# Shaping a nanobody against a DUF2493 domain-containing protein

We begin with a nanobody that has no reliably predicted position on its target, a DUF2493 domain-containing protein.

Here is the target: MKLIIAGSRNFTDYQKLKTECSQFLQGHKNIEIVSGGHYKGADRLGIQYAKEKGFNLIKFPAEWNKFGKAAGPKRNKEMARYADALIVFWDGKSKGTKSMINLAKKEGLKIKIIFYINQS

And here is the starting nanobody: EVQLVESGGGLVQPGGSLRLSCAASGRIFSIYARAWYRQAPGKGRELVAGIIGVGLTEYADSVKGRFTISRDNAKNTLYLQMNSLRPEDTAVYYCAANHETYLELFEFRESYFKYWGQGTLVTVSS

In silico complex, binder last:
Amino acid sequence: MKLIIAGSRNFTDYQKLKTECSQFLQGHKNIEIVSGGHYKGADRLGIQYAKEKGFNLIKFPAEWNKFGKAAGPKRNKEMARYADALIVFWDGKSKGTKSMINLAKKEGLKIKIIFYINQS
Amino acid sequence: EVQLVESGGGLVQPGGSLRLSCAASGRIFSIYARAWYRQAPGKGRELVAGIIGVGLTEYADSVKGRFTISRDNAKNTLYLQMNSLRPEDTAVYYCAANHETYLELFEFRESYFKYWGQGTLVTVSS
Repeated sequence: MKLIIAGSRNFTDYQKLKTECSQFLQGHKNIEIVSGGHYKGADRLGIQYAKEKGFNLIKFPAEWNKFGKAAGPKRNKEMARYADALIVFWDGKSKGTKSMINLAKKEGLKIKIIFYINQS
Repeated sequence: EVQLVESGGGLVQPGGSLRLSCAASGRIFSIYARAWYRQAPGKGRELVAGIIGVGLTEYADSVKGRFTISRDNAKNTLYLQMNSLRPEDTAVYYCAANHETYLELFEFRESYFKYWGQGTLVTVSS
């Protein structure tokens, strides 16, 4: 099972991420966590989750210097083509997260959206 | 508890347009997914359109290109703009909502939604 863990950059609830990802992965074998590699938010917490659980981890960093503004969308499309599923932590507002969901839908991934309220 | 009230139904000629509204009241700050369903006489209730968050939308094939779902979160109101109406669009239209903290995209099934309005009748006839 290749699982993308993605979401908004202001998501900080590691315990929620841990609970939801572990429930989603229950009964699955050969777990690989797929990440955009961002240093904040759901990407960072997803990487932390992979390390804590000892799962394989693959990163798809955006090549901002090479592709400019298209780097994020291009990287997200590559992740969607590689993975089997997406779990995403979304405040319902982030356009980047909405775009990732749409790309995963086009590639036929299994998708779970976890909503949260930003408490800032 | 959430209460949903539809409005905007009525009689319209084929090819006409109508805009439905669904006002939500009660504990509404956690409503992430909303939908329009319809039920024609003698038929089961079917999905018309669904919306998640800031505009992740789904439409029944029979209404694509003619109907547009939208929401105004500040007013807690869901809309359905219905254009190029046909006699087969005649039905009672219901709005639906759920306040669950998660959604699988295939869960636009009727059983996912916990809150329903009472419905508004749309009649498309000469």

Every structure and binding effect we discuss is a computed estimate, still to be checked by experiment. Residues are numbered sequentially along each chain, with no antibody scheme. Each step edits the nanobody, working from the best design so far, and is judged against that design.

## CDR3 and its neighbouring loops

For our first edits, S30G in CDR1 and L105N in CDR3, the model expects binding to rise. The nanobody now takes up a defined pose. G30 makes no lasting contact, but N105 hydrogen-bonds to the backbone of target I111 through both its own backbone and its side chain. Leucine has no amide to offer that strand, so the asparagine is the likelier contributor, though the edits arrive together. We keep both.

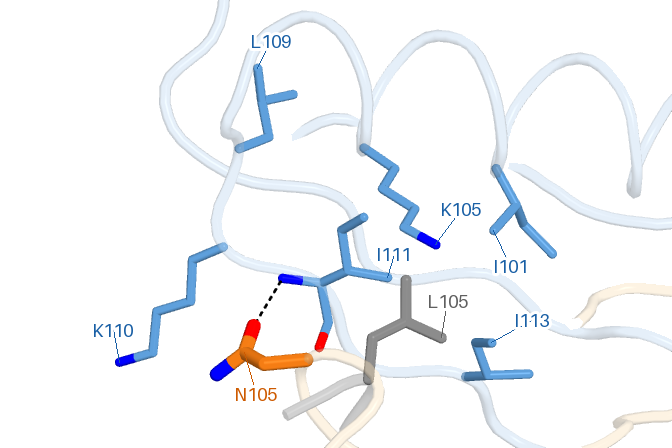
L105N near target K110, I111 and I113, with the old side chain gray, the new one orange and target residues blue. Each close-up shows one of several predicted models, with close polar atoms joined by dashes; the text goes by what most predictions agree on, which may be fewer bonds.

Incorporating Y102T and F106G in CDR3 is predicted to reduce affinity sharply. Beforehand, Y102 rests against target K112, and F106 covers I101 and K105 on a target helix. Afterwards, the nanobody cannot be placed reliably. Removing both rings probably strips away too much packing surface, and we leave these edits behind.

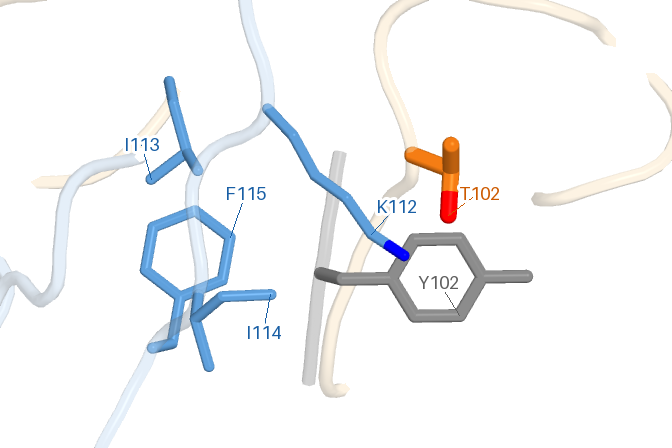
Y102T, overlaid on the earlier design's pose, beside target K112 and I114.

The likely effect of L56W in CDR2 with L103Q in CDR3 is that binding gets much weaker. L56 normally nestles against target W90, K98 and I101, while L103 pairs its backbone with target I113. The variant has no clear pose. Tryptophan may be too large for that patch, or glutamine may unsettle the loop.

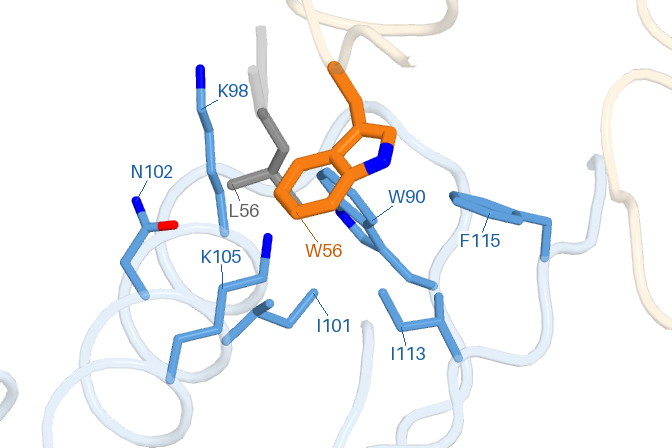
L56W among target W90, K98 and I101.

With Y32N and R34P in CDR1, plus T101S and N105Y in CDR3, the modelled binder holds the target less firmly. Before the edits, Y32 touches target F115 and bonds to the backbone of target Y116, while T101 and N105 bond to target F115 and I111, respectively. R34 has no steady contact, although a proline there could distort the fold. The pose becomes uncertain, and we cannot single out a cause.

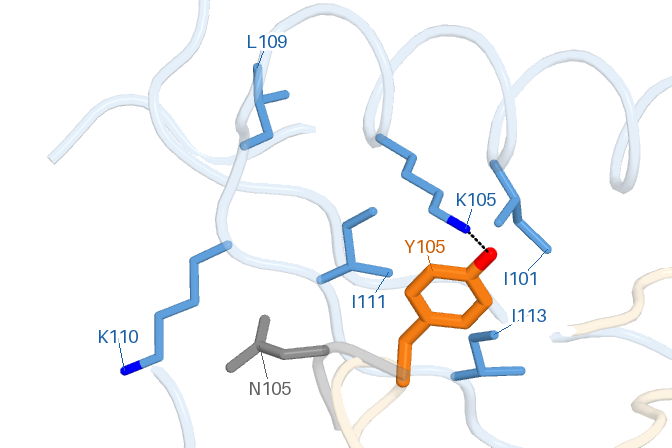
N105Y alongside target K110, I111 and I113.

For I52Y in CDR2 and E104V in CDR3, the model expects binding to fall. I52 lies against target F115, and E104 forms a salt bridge with target K112. Valine cannot pair with that charge, and tyrosine needs more room than isoleucine. Either might explain why the variant finds no dependable position.

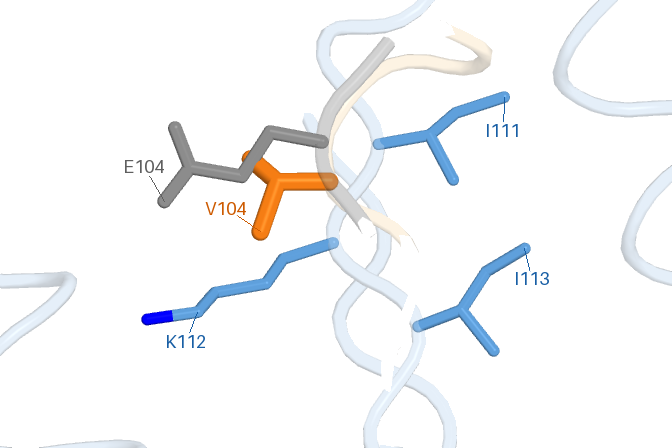
E104V, superimposed on the earlier design's pose, near target I111, K112 and I113.

## CDR1 alongside CDR3

Incorporating Y32R and T101S is expected to reduce affinity. These edits revisit the tyrosine touching target F115 and Y116, and the threonine whose backbone pairs with target F115. Again the pose is unresolved. A flexible, charged arginine may be a poor substitute for a ring here, so we still carry only S30G and L105N.

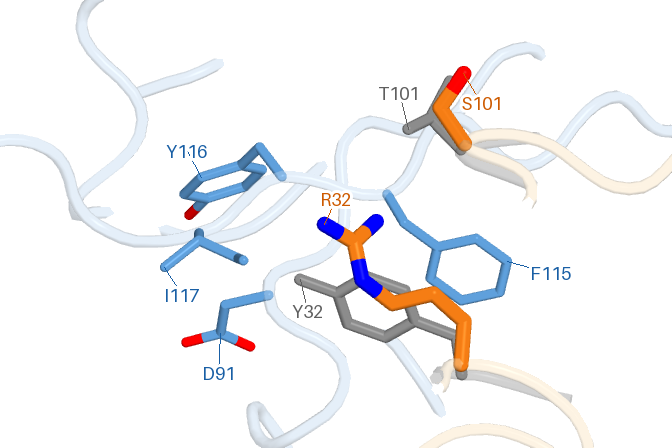
Y32R and T101S near target D91, F115, Y116 and I117.

The likely effect of A33V in CDR1, again with T101S, is that binding gets stronger. A33 has no steady contact, whereas V33 reaches target F115. Serine keeps threonine's backbone bond to the same residue. The added hydrophobic contact is a plausible explanation, although valine is not tested alone. Both edits go forward.

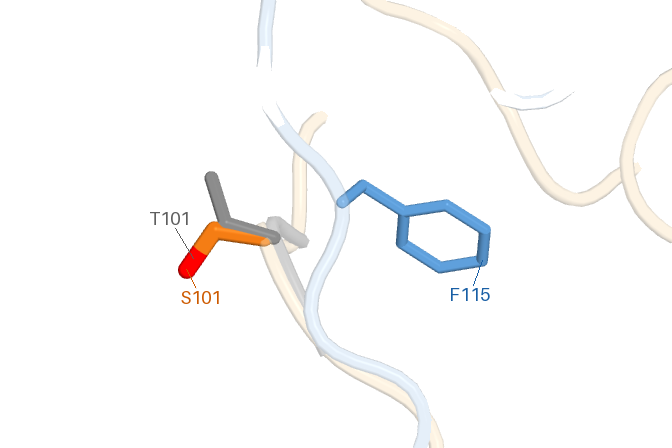
T101S next to target F115.

With Y32N and N105L, the binder is predicted to hold the target far less firmly. N32 still touches target F115, but loses the tyrosine's contact with target G92 and its bond to target Y116. L105 only grazes target I111, where asparagine makes hydrogen bonds. Both ends of the interface seem to loosen at once.

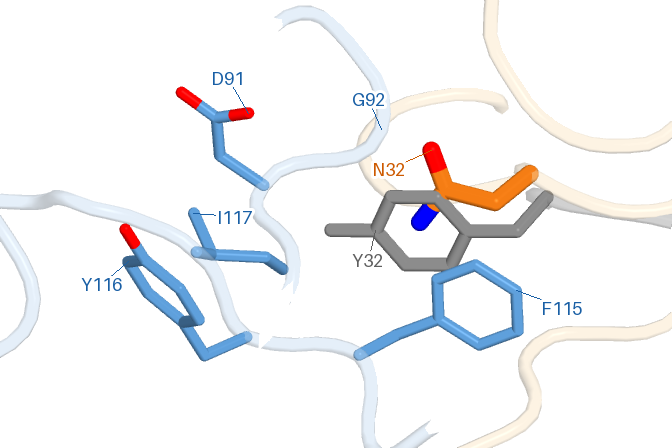
Y32N beside target G92, F115 and Y116.

## CDR2 and the flanks of the interface

For G53Y and E58D, both in CDR2, the model expects binding to hold about level. Where glycine scarcely reaches the target, Y53 lies against its W90, D91, G92 and F115 and bonds to the backbones of its W90 and Y116. D58 preserves the salt bridge with target K105.

Nearby, Y32 gains contact with target I117, and G55 bonds to target K98. But Y32 loses its bond to target Y116, and V54 loses its backbone bond to target G92 and its packing against target K93. Gains and losses apparently cancel, so the best design so far stands.

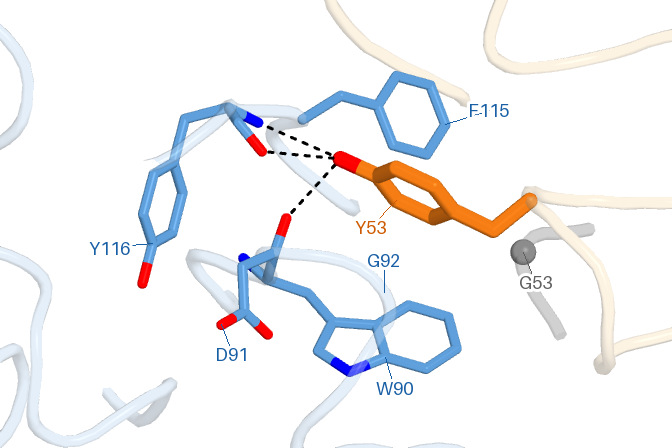
G53Y among target W90, D91, G92, F115 and Y116.

Incorporating F29S in CDR1 and E104F in CDR3 should leave predicted affinity about the same. S29 gives up most of phenylalanine's contact with target I117. F104 loses the salt bridge but lies along target K110 and K112. Lysines have long hydrocarbon stems, so packing there may offset the losses. We keep neither edit.

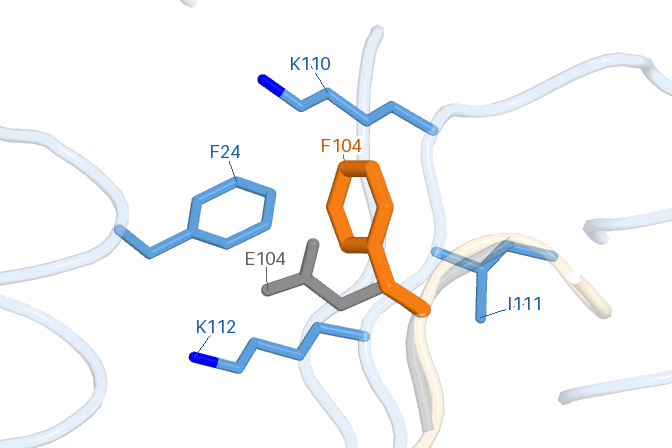
E104F near target F24, K110 and K112.

The likely effect of F29L with G53H is that binding gets weaker. L29 maintains contact with target I117. H53 now touches target G92 and bonds to its backbone, while V54 loses its hold on target G92 and K93. The G53Y variant tolerates that same loss, perhaps because tyrosine offers more in return than histidine does.

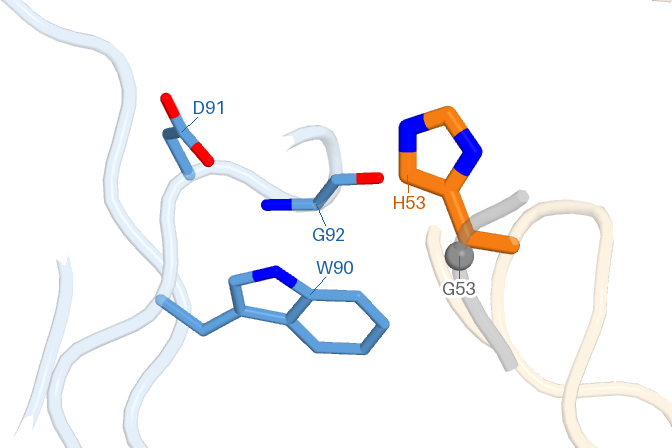
G53H beside target W90, D91 and G92.

With N105Y and F106Y in CDR3, the modelled binder holds the target less firmly. Y105 keeps the backbone pairing with target I111 and touches target K110, but the side-chain hydrogen bond is gone. Y106 stays against target K105 while losing target I101. Either loss could matter, and the second suggests that even an added hydroxyl can disturb a hydrophobic fit.

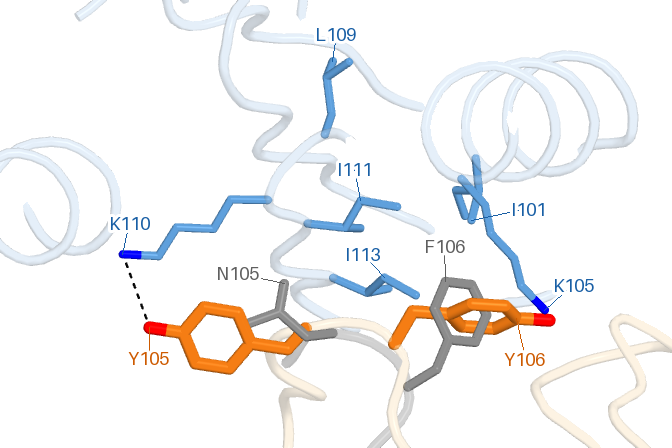
F106Y and N105Y near target I101, K105, K110 and I111.

For I52Y with N105L, the model expects binding to fall steeply. At this step, I52 rests on target W90 and F115, and N105 bonds to target I111. The variant has no trustworthy pose. Each edit has already appeared in a weaker-ranked design, which fits crowding at one site and lost hydrogen bonding at the other.

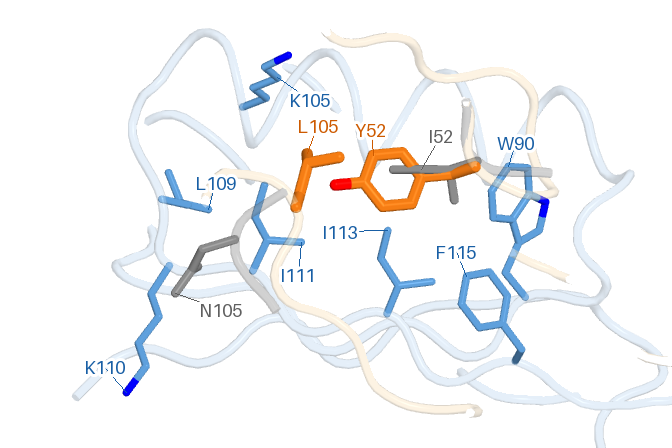
N105L and I52Y, laid over the earlier design's pose, with target W90, I111 and F115.

## Around target F115, the helix and K112

Incorporating Y32F and S101G is predicted to boost affinity. Without the hydroxyl, F32 gives up the bond to target Y116, but its packing spreads from target G92 and F115 to include D91 and I117. G101 retains the backbone bond with target F115. Broader packing may be worth more than the lost hydrogen bond, though glycine could also contribute. We carry both forward.

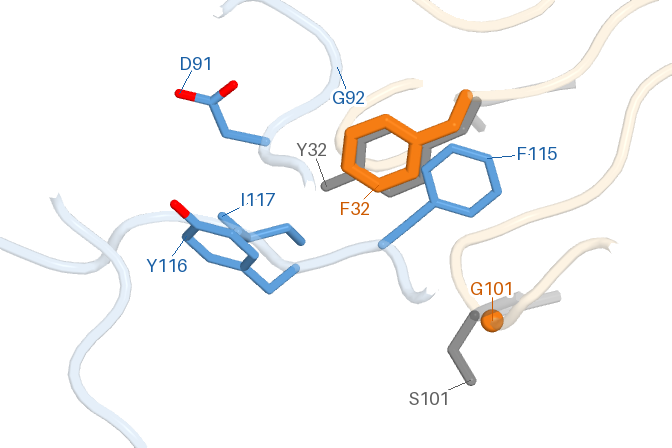
Y32F and S101G among target D91, G92, F115, Y116 and I117.

The likely effect of G30L in CDR1 and G55S in CDR2 is that binding gets weaker. L30, like glycine, only brushes target I117. S55 turns a faint contact with target K98 into a hydrogen bond, but F32 loses target G92 and I52 loses target W90. Perhaps the glycines let these loops settle closer, and we retain them.

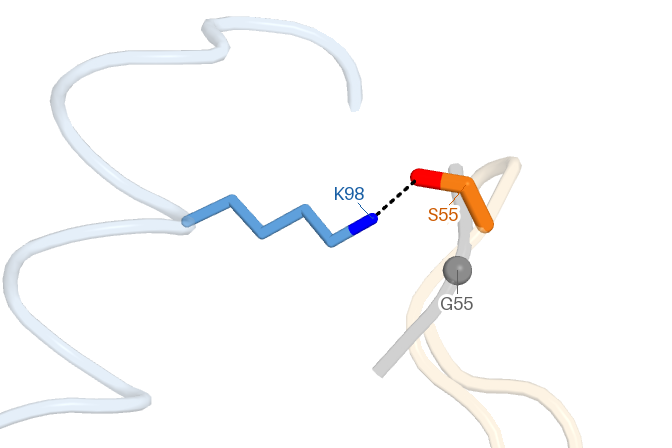
G55S next to target K98.

With L56I in CDR2, plus N98G, E100N and G101S in CDR3, the binder is expected to hold the target more firmly. I56 keeps leucine's contacts with target W90, K98 and I101 but drops target N102. Binder position 98 still has no steady contact, position 100 still skims target F115, and S101 keeps the backbone bond there. The contacts do not explain this gain. All four edits join the best design so far.

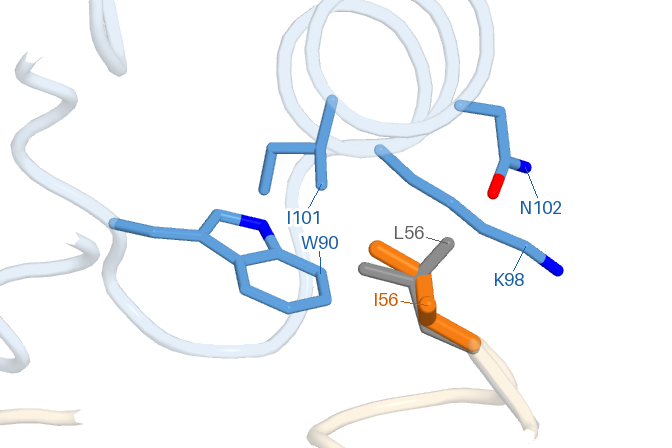
L56I among target W90, K98, I101 and N102.

For F32Y and E104K, the model expects binding to fall. Y32 recovers the bond to target Y116 at the cost of touching target I117. K104 still lies against target K112, but like charges replace the salt bridge. Since the E104F variant loses that bridge without a net penalty, repulsion or reduced CDR1 packing seems the likelier cause. Neither edit stays.

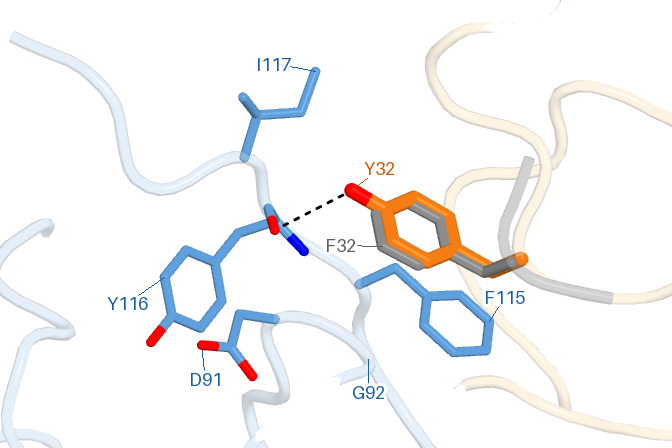
F32Y beside target D91, G92, F115, Y116 and I117.

## The whole interface

The best design overall carries S30G, Y32F, A33V, L56I, N98G, E100N, T101S and L105N. It is predicted to bind far better than the starting nanobody, with a confidently modelled interface.

Here is its sequence: EVQLVESGGGLVQPGGSLRLSCAASGRIFGIFVRAWYRQAPGKGRELVAGIIGVGITEYADSVKGRFTISRDNAKNTLYLQMNSLRPEDTAVYYCAAGHNSYLENFEFRESYFKYWGQGTLVTVSS

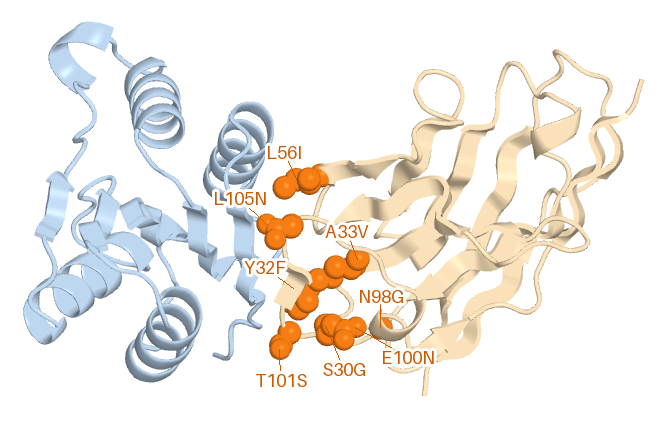
The final complex, with the target pale blue, the binder pale orange and side chains that differ from the start as orange spheres.

So what does this target want? The predictions favor a CDR3 that pairs with its strand, with the backbones of binder positions 101, 103 and 105 bonding to target F115, I113 and I111. Threonine, serine and glycine all maintain the bond at 101, while asparagine at 105 adds a side-chain bond. Around that pairing, they favor the binder's aromatic Y102 and F106, with acidic E58 and E104 facing target lysines, although a variant with phenylalanine at 104 is tolerated.

They also favor hydrophobic side chains around target F115 and W90: phenylalanine at binder position 32, valine at 33, and isoleucine at 52 and 56. Glycines at 53 and 55 flank V54, whose backbone meets target G92.

Because the edits always come in groups, the warnings are inferences too. On the binder, the predictions argue against larger rings at 52 and 56, asparagine or arginine at 32, positive charge at 104, replacing N105, and removing the rings at 102 and 106. Throughout, they favor preserving the strand pairing and the hydrophobic packing around it.